The target is an RNA-binding protein from Bacillaceae.

Target sequence: MHQLKTVEPYFAAVVRGDKTFEVRKFDRDYQIGDFLDLVHYNPETNQLGKRVTRRITYMLTDQPYVPEGYVILGMVDDVIAIPF

Starting antibody Fv, with heavy (HC) and light (LC) chains each numbered sequentially: VH: EVQLVESGAEVKKPGASVKVSCKASGYTSTNASMHWVRQAPGQRLEWMGWIEIDSGRTKYSQKFQDRVTITRDTSASTAYMELSSLRSEDTAIYYCARKDHDDVPVEAGLPSPSIYYWGQGTLVTVSS VL: QSALTQPASVSGSPGQSITISCTGTSSNIGRLKDVSWFQQHPGKAPKLMLYDVSVRASGVSSRFSGSKSGNTASLTISGLQAEDEADYYCSSRTLSSKYVFGGGTKLTVL

The two are predicted to dock like this:
């Protein structure tokens, strides 16, 4: 479980299911299948709020499309079945 | 401020095991890994492994993989490194090092700090 | 294990600049920005100087700078001072999320 702060308007977009990815610093052992604990964060008050869980399904690090040192984490809600 | 305090020096015989503890305080997040790094007298720093505090996931150096076990007790804010089948070559100072992970959203333009903190080191002497 | 390669020693005079190299592979320094530099005085624990290749840790003088090109990271110390005399280690995360250290460089200020 990776705990990650998420600010508005991006937190609302994740909750709605519109934003299905995270752009994060690649500074740890992110793995496909790991869970993200995305936590509402107010930077003005330094307070944490609501949480949603997502599962990493894809990782993209390929330059020049992703800046060096970063990763794009594709993610799904575990309760949603995605037929292919 | 983050502080790491390691257990006291140990003297062991060949074939024994040692378990070194590292207690953390002053941190604001468990979004971190605890690393173990050793240094034999007059020698280089040598990475042994890490444990991710939240998940308990571990990774080990290939050199130590068969003899090292890293664990943590989140309720005690303490990580442990156990090295088995000790030899005289294992005489070294054993450091714990905490690496805080970035949890700040990139698309918000916020700072992304990545900071290491080191314990004082634990001398383990292996002699017959 | 693939250690990072550093020169065994580097020397300079007070006020000069020196550069310490740290050469890895495309599986660590060449691909990732998770590169750190540590200063170690005799008998003391290592101290973080730089992280993410070039970002100074809190309280570290602007005389310390870092860069990388290809598989090689570099630490540059400008305006050398006597207290800079120490051992310097680089480290990098690998693509398998293991870590490797360089062999260390003894900096002598003459």
């Amino acid at each position: 479980m990776h705990q990650l702060k998420t600010v508005e308007p991006y937190f609302a977009a994740v909750v709605r299911g519109d934003k299905t990815f995270e752009v994060r610093k690649f500074d740890r052992d992110y793995q496909i299948g790991d869970f993200l604990d995305l936590v509402h964060y107010n930077p003005e008050t330094n307070q944490l709020g609501k949480r949603v869980t997502r599962r990493i399904t894809y990782m993209l690090t390929d330059q020049p499309y992703v800046p060096e040192g970063y990763v794009i984490l594709g993610m799904v809600d575990d309760v949603i079945a995605i037929p292919f | 401020e983050v502080q790491l305090v390691e257990s006291g020096a140990e003297v062991k015989k060949p074939g024994a095991s040692v378990k070194v503890s590292c207690k953390a305080s002053g941190y604001t997040s468990t979004n971190a890994s605890m690393h173990w790094v050793r240094q034999a007298p007059g020698q280089r720093l040598e990475w042994m492994g890490w444990i991710e505090i939240d998940s308990g996931r571990t990774k080990y150096s290939q050199k130590f993989q068969d003899r090292v076990t890293i664990t943590r007790d989140t309720s005690a804010s303490t990580a442990y490194m156990e090295l088995s089948s000790l030899r005289s070559e294992d005489t070294a100072i054993y450091y714990c090092a905490r690496k805080d992970h970035d949890d700040v959203p990139v698309e918000a333009g916020l700072p992304s700090p990545s900071i290491y903190y080191w314990g004082q080191g634990t001398l383990v002497t292996v002699s017959s | 294990q693939s250690a990072l390669t550093q020169p065994a020693s580097v020397s300079g005079s007070p006020g000069q600049s020196i550069t310490i190299s740290c050469t890895g592979t495309s599986s660590n320094i060449g691909r990732l920005k998770d590169v750190s530099w540590f200063q170690q005085h005799p008998g003391k624990a290592p101290k973080l100087m730089l992280y993410d290749v070039s970002v100074r840790a809190s309280g570290v003088s602007s005389r310390f700078s870092g860069s990388k090109s290809g598989n090689t990271a570099s630490l540059t110390i400008s305006g050398l001072q006597a207290e800079d005399e120490a051992d310097y280690y680089c480290s990098s995360r690998t693509l398998s999320s293991k870590y490797v250290f360089g062999g260390g460089t003894k900096l002598t200020v003459l």

All structures and binding effects described here are computed predictions, not laboratory measurements.

## Trial 1

HC p.Asn31Gly + p.Val106Pro + p.Leu110Gly is predicted to weaken binding, so the starting design remains the reference. In CDR-H1, Asn31 hydrogen-bonds to target Gln3 and Arg28, and glycine loses both partners. In CDR-H3, Val106 nestles against target Val23, Arg24 and Tyr70, whereas proline only grazes Val23. Gly110 gives up a marginal contact with target Tyr41. The lost polar bonds and packing probably both matter.

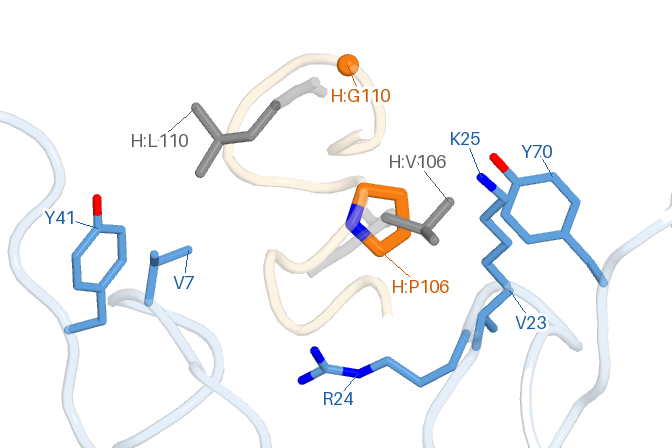
HC p.Val106Pro + p.Leu110Gly near target Val23, Arg24, Tyr41 and Tyr70, with old side chains gray, new ones orange and target residues blue. Here and below, any dashes link polar atoms that lie close in one sampled model; the text goes by what most predictions agree on, which may be fewer bonds.

## Trial 2

With HC p.Pro105Arg + LC p.Ser97Asp, the modelled interface deteriorates sharply, and the reference stays. Originally, HC Pro105 rests against target Lys5 and Val7, while LC Ser97 hydrogen-bonds to target Asp29. The mutant cannot be placed reliably, so its contacts are unknown. Charge repulsion is plausible at both sites: arginine near Lys5, and aspartate near Asp29.

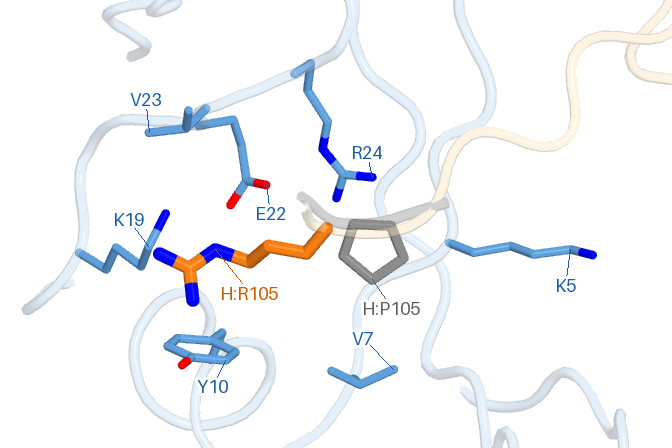
HC p.Pro105Arg with target Lys5, Val7 and Arg24.

## Trial 3

HC p.Arg57Ala + p.Asp102Asn + p.Pro105Met comes out behind in the prediction and is dropped. Arg57, in CDR-H2, forms salt bridges with target Asp29 and Asp34, which alanine cannot replace. Asn102 preserves the aspartate's contacts with target Lys25, Asp27 and Arg28. Met105 leaves target Lys5 but lies against Thr6, Val7, Tyr10 and Arg24. Removing the positive charge from an acidic patch is the likeliest cost.

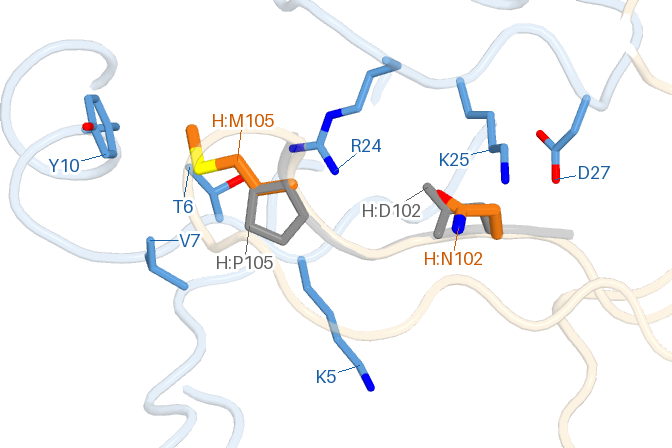
HC p.Pro105Met + p.Asp102Asn with target Thr6, Val7, Tyr10, Lys25 and Asp27.

## Trial 4

HC p.His101Arg + p.Val104Trp + p.Leu110Tyr is a poorer predicted binder, leaving the reference unchanged. His101 leans on target Arg28; arginine also reaches Asp27 but brings its positive charge close to Arg28. Trp104 keeps the backbone hydrogen bond to target Arg24 and adds contact with Tyr41, while Tyr110 meets target Pro43. Repulsion, together with HC Asp102 losing its hold on target Lys25 and Asp27, may outweigh the added packing.

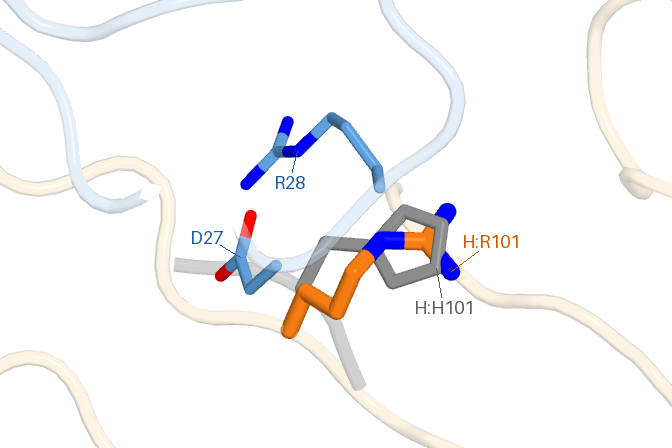
HC p.His101Arg beside target Asp27 and Arg28.

## Trial 5

HC p.Pro105Asn + p.Ser112Asn is predicted to strengthen binding and becomes the reference. Unlike proline, asparagine has a backbone NH to donate. Asn105 makes a backbone-to-backbone hydrogen bond with target Lys5, touches Thr6 and bonds to the Val7 backbone. Asn112 keeps the backbone bond to target Lys25 but loses the packing there. Nearby, HC Asp102 trades its earlier contacts for a salt bridge with target Lys5. Pairing with the target's backbone plausibly explains the gain, although neither mutation is tested alone.

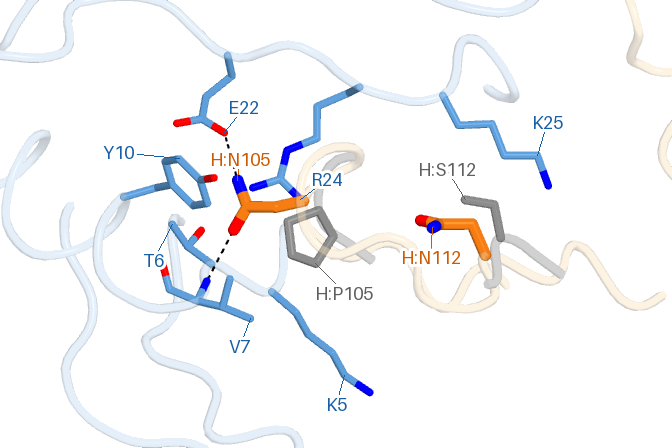
HC p.Pro105Asn + p.Ser112Asn with target Lys5, Thr6, Val7 and Lys25.

## Trial 6

HC p.Arg57Pro + HC p.Ser114Gly + LC p.Asp52Glu is predicted to bind much more weakly than the new reference and is discarded. HC Pro57 loses the arginine's contacts with target Asp29, Gln31 and Asp34. HC Gly114 lacks the hydroxyl through which serine bonds to target Lys25 and Asp27. LC Glu52 preserves the salt bridge to Lys25, so the heavy-chain losses look more responsible.

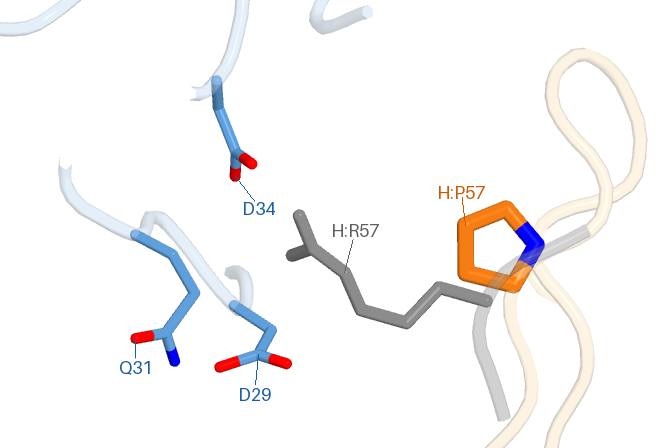
HC p.Arg57Pro with target Asp29, Gln31 and Asp34.

## Trial 7

The modelled interface deteriorates with HC p.Asp102Phe + LC p.Asp34Leu + LC p.Ser97Asn, and the reference holds. HC Phe102 replaces the salt bridge to target Lys5 with packing against Lys5 and Tyr41. LC Leu34 sits more firmly against target Asp27 than aspartate does, and LC Asn97 retains the hydrogen bond to target Asp29. HC Asp103 also loses its salt bridge to target Arg24. Nonpolar contact seems a poor substitute for charge pairing here.

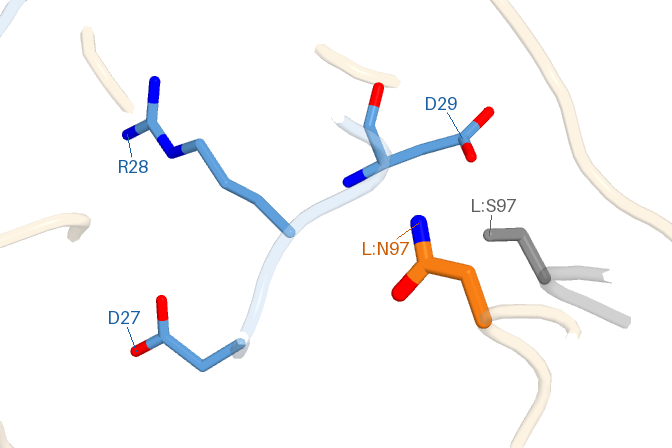
LC p.Ser97Asn with target Asp27, Arg28 and Asp29.

## Trial 8

HC p.Asp103Glu + p.Val104Asp + p.Glu107Val falls far behind in the prediction and is not kept. Asp103 pairs with the backbone of target Lys5 and forms salt bridges with Arg24 and Arg28; the longer glutamate merely brushes these residues. Asp104 keeps valine's contact with target Lys5 but loses Tyr41. Val107 abandons the glutamate's salt bridge to target Lys19 and its contact with Tyr10. Much of CDR-H3's grip goes at once, so no single mutation can be blamed.

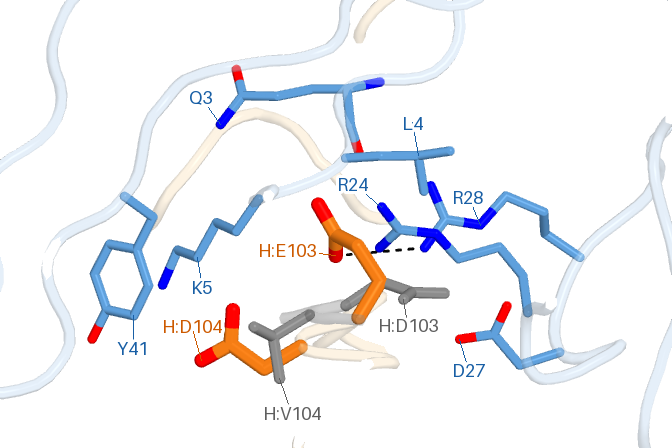
HC p.Asp103Glu + p.Val104Asp with target Lys5, Arg24, Arg28 and Tyr41.

## Trial 9

HC p.Ser114Gly + LC p.Lys33Thr + LC p.Asp52Phe is predicted to weaken binding greatly, so the reference stands. HC Gly114 again forfeits the hydrogen bonds to target Lys25 and Asp27. LC Phe52 touches target Lys25 and Gly69 but cannot form the aspartate's salt bridge. LC Thr33, like the lysine, contacts target Glu68 and Gly69. Depriving Lys25 of polar partners is a likely cause.

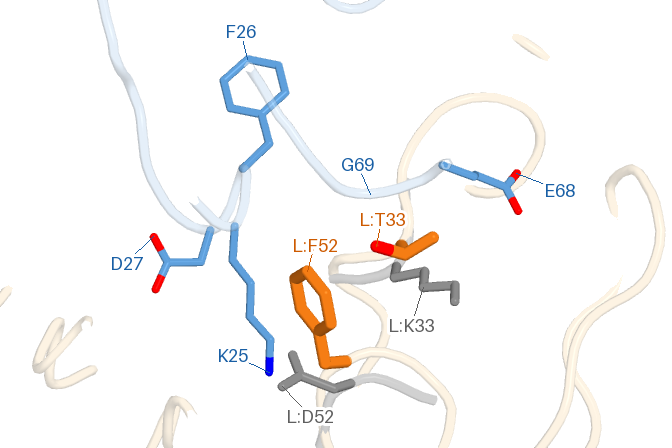
LC p.Asp52Phe + p.Lys33Thr with target Lys25, Glu68 and Gly69.

## Trial 10

HC p.Asn31Asp + p.His101Tyr + p.Ala108Ser comes out ahead in the prediction and takes over as the reference. Asp31 stays against target Gln3, exchanging a hydrogen bond to its backbone for a salt bridge with Arg28. Tyr101 loses histidine's hydrogen bond to target Asp27 but still lies across Asp27 and Arg28. Ser108 touches target Val7 just as alanine does. The new charge pair is the most evident explanation, though the credit may be shared.

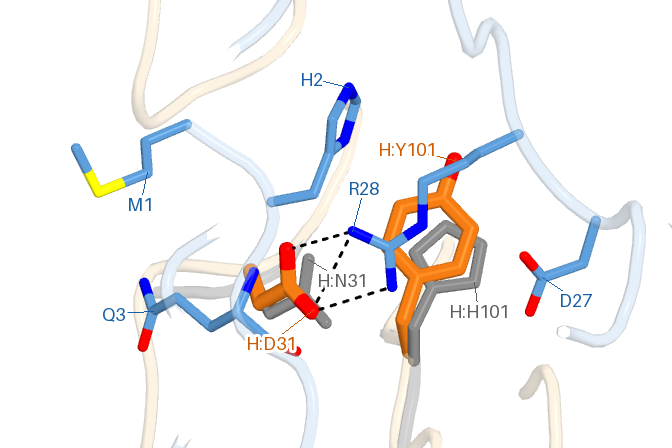
HC p.Asn31Asp + p.His101Tyr with target Gln3, Asp27 and Arg28.

## Trial 11

HC p.Asp103Ser + LC p.Arg93Met leaves predicted binding essentially unchanged, and the reference is retained. HC Ser103 keeps the backbone pairing with target Lys5, swaps the Arg28 salt bridge for a hydrogen bond and removes a negative charge near target Asp27. In CDR-L3, Met93 loses arginine's hydrogen bond to the target Phe26 backbone but lies along Phe26, Asp27 and Arg28. Gains and losses appear to cancel.

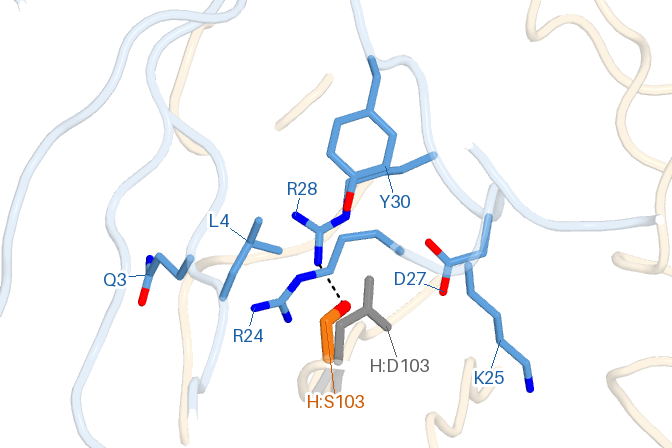
HC p.Asp103Ser with target Arg24, Asp27 and Arg28.

## Trial 12

HC p.Asp103Ser + HC p.Asn112Ser + LC p.Arg93Met is a better predicted binder and becomes the reference. It differs from trial 11 only by restoring HC Ser112, so that mutation tips the balance in this background. Serine contacts target Lys25 just as asparagine does, which leaves the gain unexplained locally. However, HC Ser103 now hydrogen-bonds to target Arg24 instead of Arg28, suggesting that the loop settles differently. LC Met93 again lies along target Phe26 to Arg28.

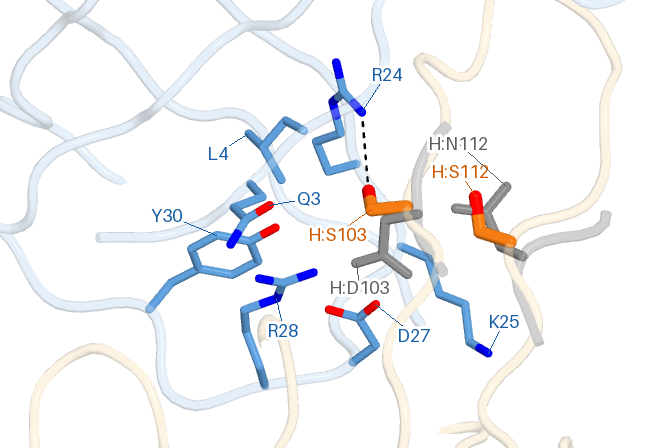
HC p.Asp103Ser + p.Asn112Ser with target Arg24, Lys25, Asp27 and Arg28.

## Trial 13

HC p.Ser108Tyr + LC p.Ile29Tyr is predicted to bind more weakly and is set aside. HC Ser108 sits against target Val7, while the larger tyrosine meets Pro43 instead. LC Tyr29 loses isoleucine's faint contact with target Glu68. Farther away, HC Thr30 and Asp54 lose their hydrogen bonds to target Gln3, hinting that the added bulk shifts the fit.

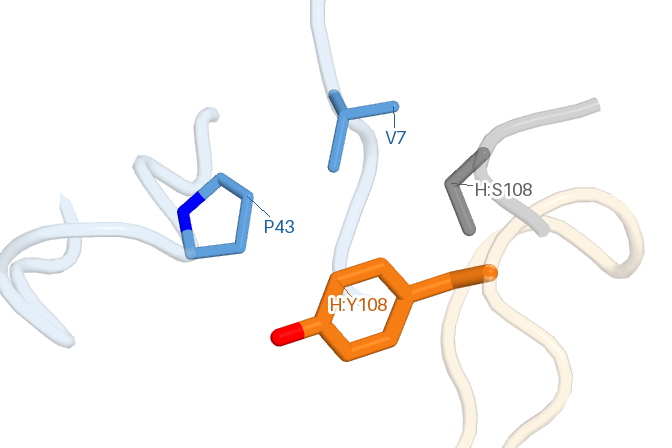
HC p.Ser108Tyr with target Val7 and Pro43.

## Trial 14

With HC p.Val104Trp + HC p.Asn105Trp + LC p.Gly30Ala, the modelled interface deteriorates markedly, and the reference stays. HC Trp104 keeps contact with target Lys5 and adds Tyr41 and Arg24. HC Trp105, however, only leans on target Val7, without asparagine's hydrogen bonds to the Lys5 and Val7 backbone. LC Ala30 loses a slight contact with target Glu68. Adjacent bulky rings probably disturb the backbone pairing.

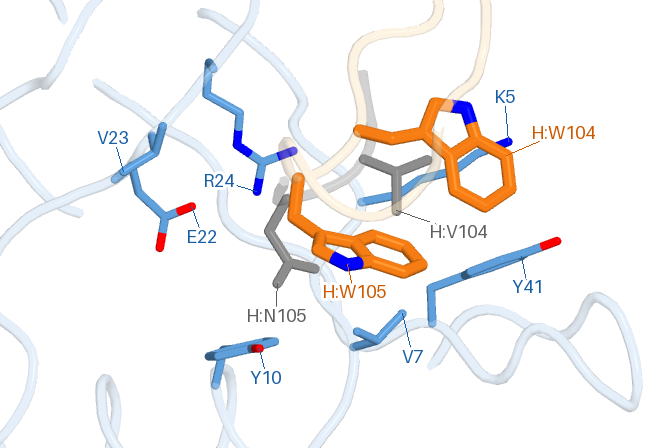
HC p.Asn105Trp + p.Val104Trp with target Lys5, Val7, Arg24 and Tyr41.

## Trial 15

HC p.Ser29Asn + HC p.Ser112Tyr + LC p.Asp34Asn is a far poorer predicted binder and is not carried forward. HC Asn29, like serine, only skims target Gln3. HC Tyr112 still touches target Lys25 and now bonds to its backbone, while LC Asn34 gains a hydrogen bond to the target Phe26 backbone. These contacts do not explain the drop. Indirect effects may contribute: HC Thr30 and Asp54 release target Gln3, and HC Tyr101 leaves target Asp27.

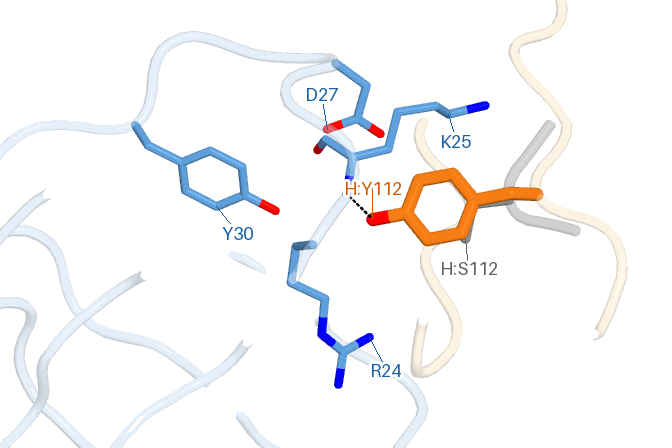
HC p.Ser112Tyr with target Arg24, Lys25, Asp27 and Tyr30.

## Trial 16

HC p.Asp31Asn + p.Tyr101Phe + p.Asn105Pro comes out far behind in the prediction and is dropped. Asn31 reduces the salt bridge with target Arg28 to a hydrogen bond. Phe101 covers target Asp27 and Arg28 as tyrosine does. Pro105 touches target Thr6, Tyr10 and Arg24 but loses the hydrogen bonds to Lys5 and Val7. The result supports the value of Asp31 and Asn105 without separating their effects.

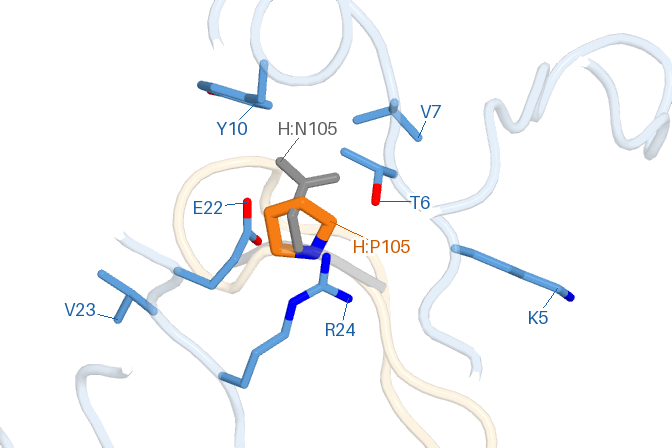
HC p.Asn105Pro with target Lys5, Thr6, Val7, Tyr10 and Arg24.

## The final design

The best design is that of trial 12, with a confidently modelled interface and much tighter predicted binding than the start. It carries HC p.Asn31Asp + p.His101Tyr + p.Asp103Ser + p.Pro105Asn + p.Ala108Ser, together with LC p.Arg93Met.

Final sequence: VH: EVQLVESGAEVKKPGASVKVSCKASGYTSTDASMHWVRQAPGQRLEWMGWIEIDSGRTKYSQKFQDRVTITRDTSASTAYMELSSLRSEDTAIYYCARKDYDSVNVESGLPSPSIYYWGQGTLVTVSS VL: QSALTQPASVSGSPGQSITISCTGTSSNIGRLKDVSWFQQHPGKAPKLMLYDVSVRASGVSSRFSGSKSGNTASLTISGLQAEDEADYYCSSMTLSSKYVFGGGTKLTVL

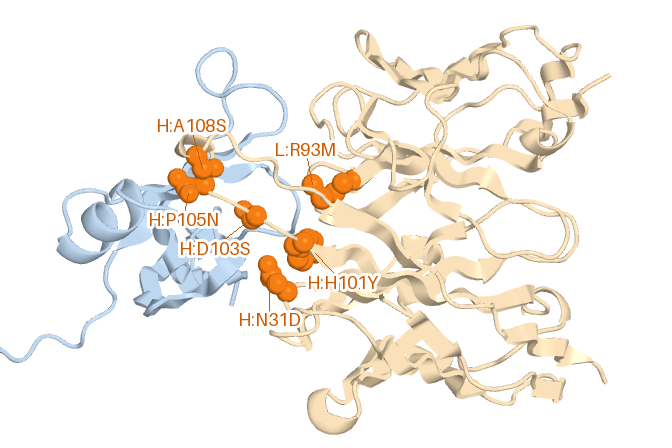
The final complex, with the target pale blue, the binder pale orange and side chains that differ from the start as orange spheres.

## What this target wants

The predictions favor a CDR-H3 that follows the target's backbone. HC Ser103 and Asn105 pair with target Lys5, Asn105 also bonds to Val7, and HC Val106 pairs with target Val23 while filling the space beside Arg24 and Tyr70. Compact side chains appear to suit this stretch, as do serines at HC 112 and 114 beside target Lys25.

They also favor matched charges. Acidic HC Asp31, Asp102 and Glu107 and LC Asp52 meet target Arg28, Lys5, Lys19 and Lys25, respectively. Basic HC Arg57 and Lys59 meet target Asp29, with Arg57 also reaching Asp34. Uncharged HC Tyr101 and LC Met93 cover target Asp27 and Arg28, where opposite charges sit side by side.

The predictions argue against removing HC Arg57 or the HC Ser114 hydroxyl, returning proline to HC 105, and placing like charges near target Arg28 or Asp29. Designs with large aromatics at HC 102, 104, 105, 108, 110 or 112 all fall behind, often despite new contacts. Because mutations come in groups, these preferences are inferences about combinations more than verdicts on single residues.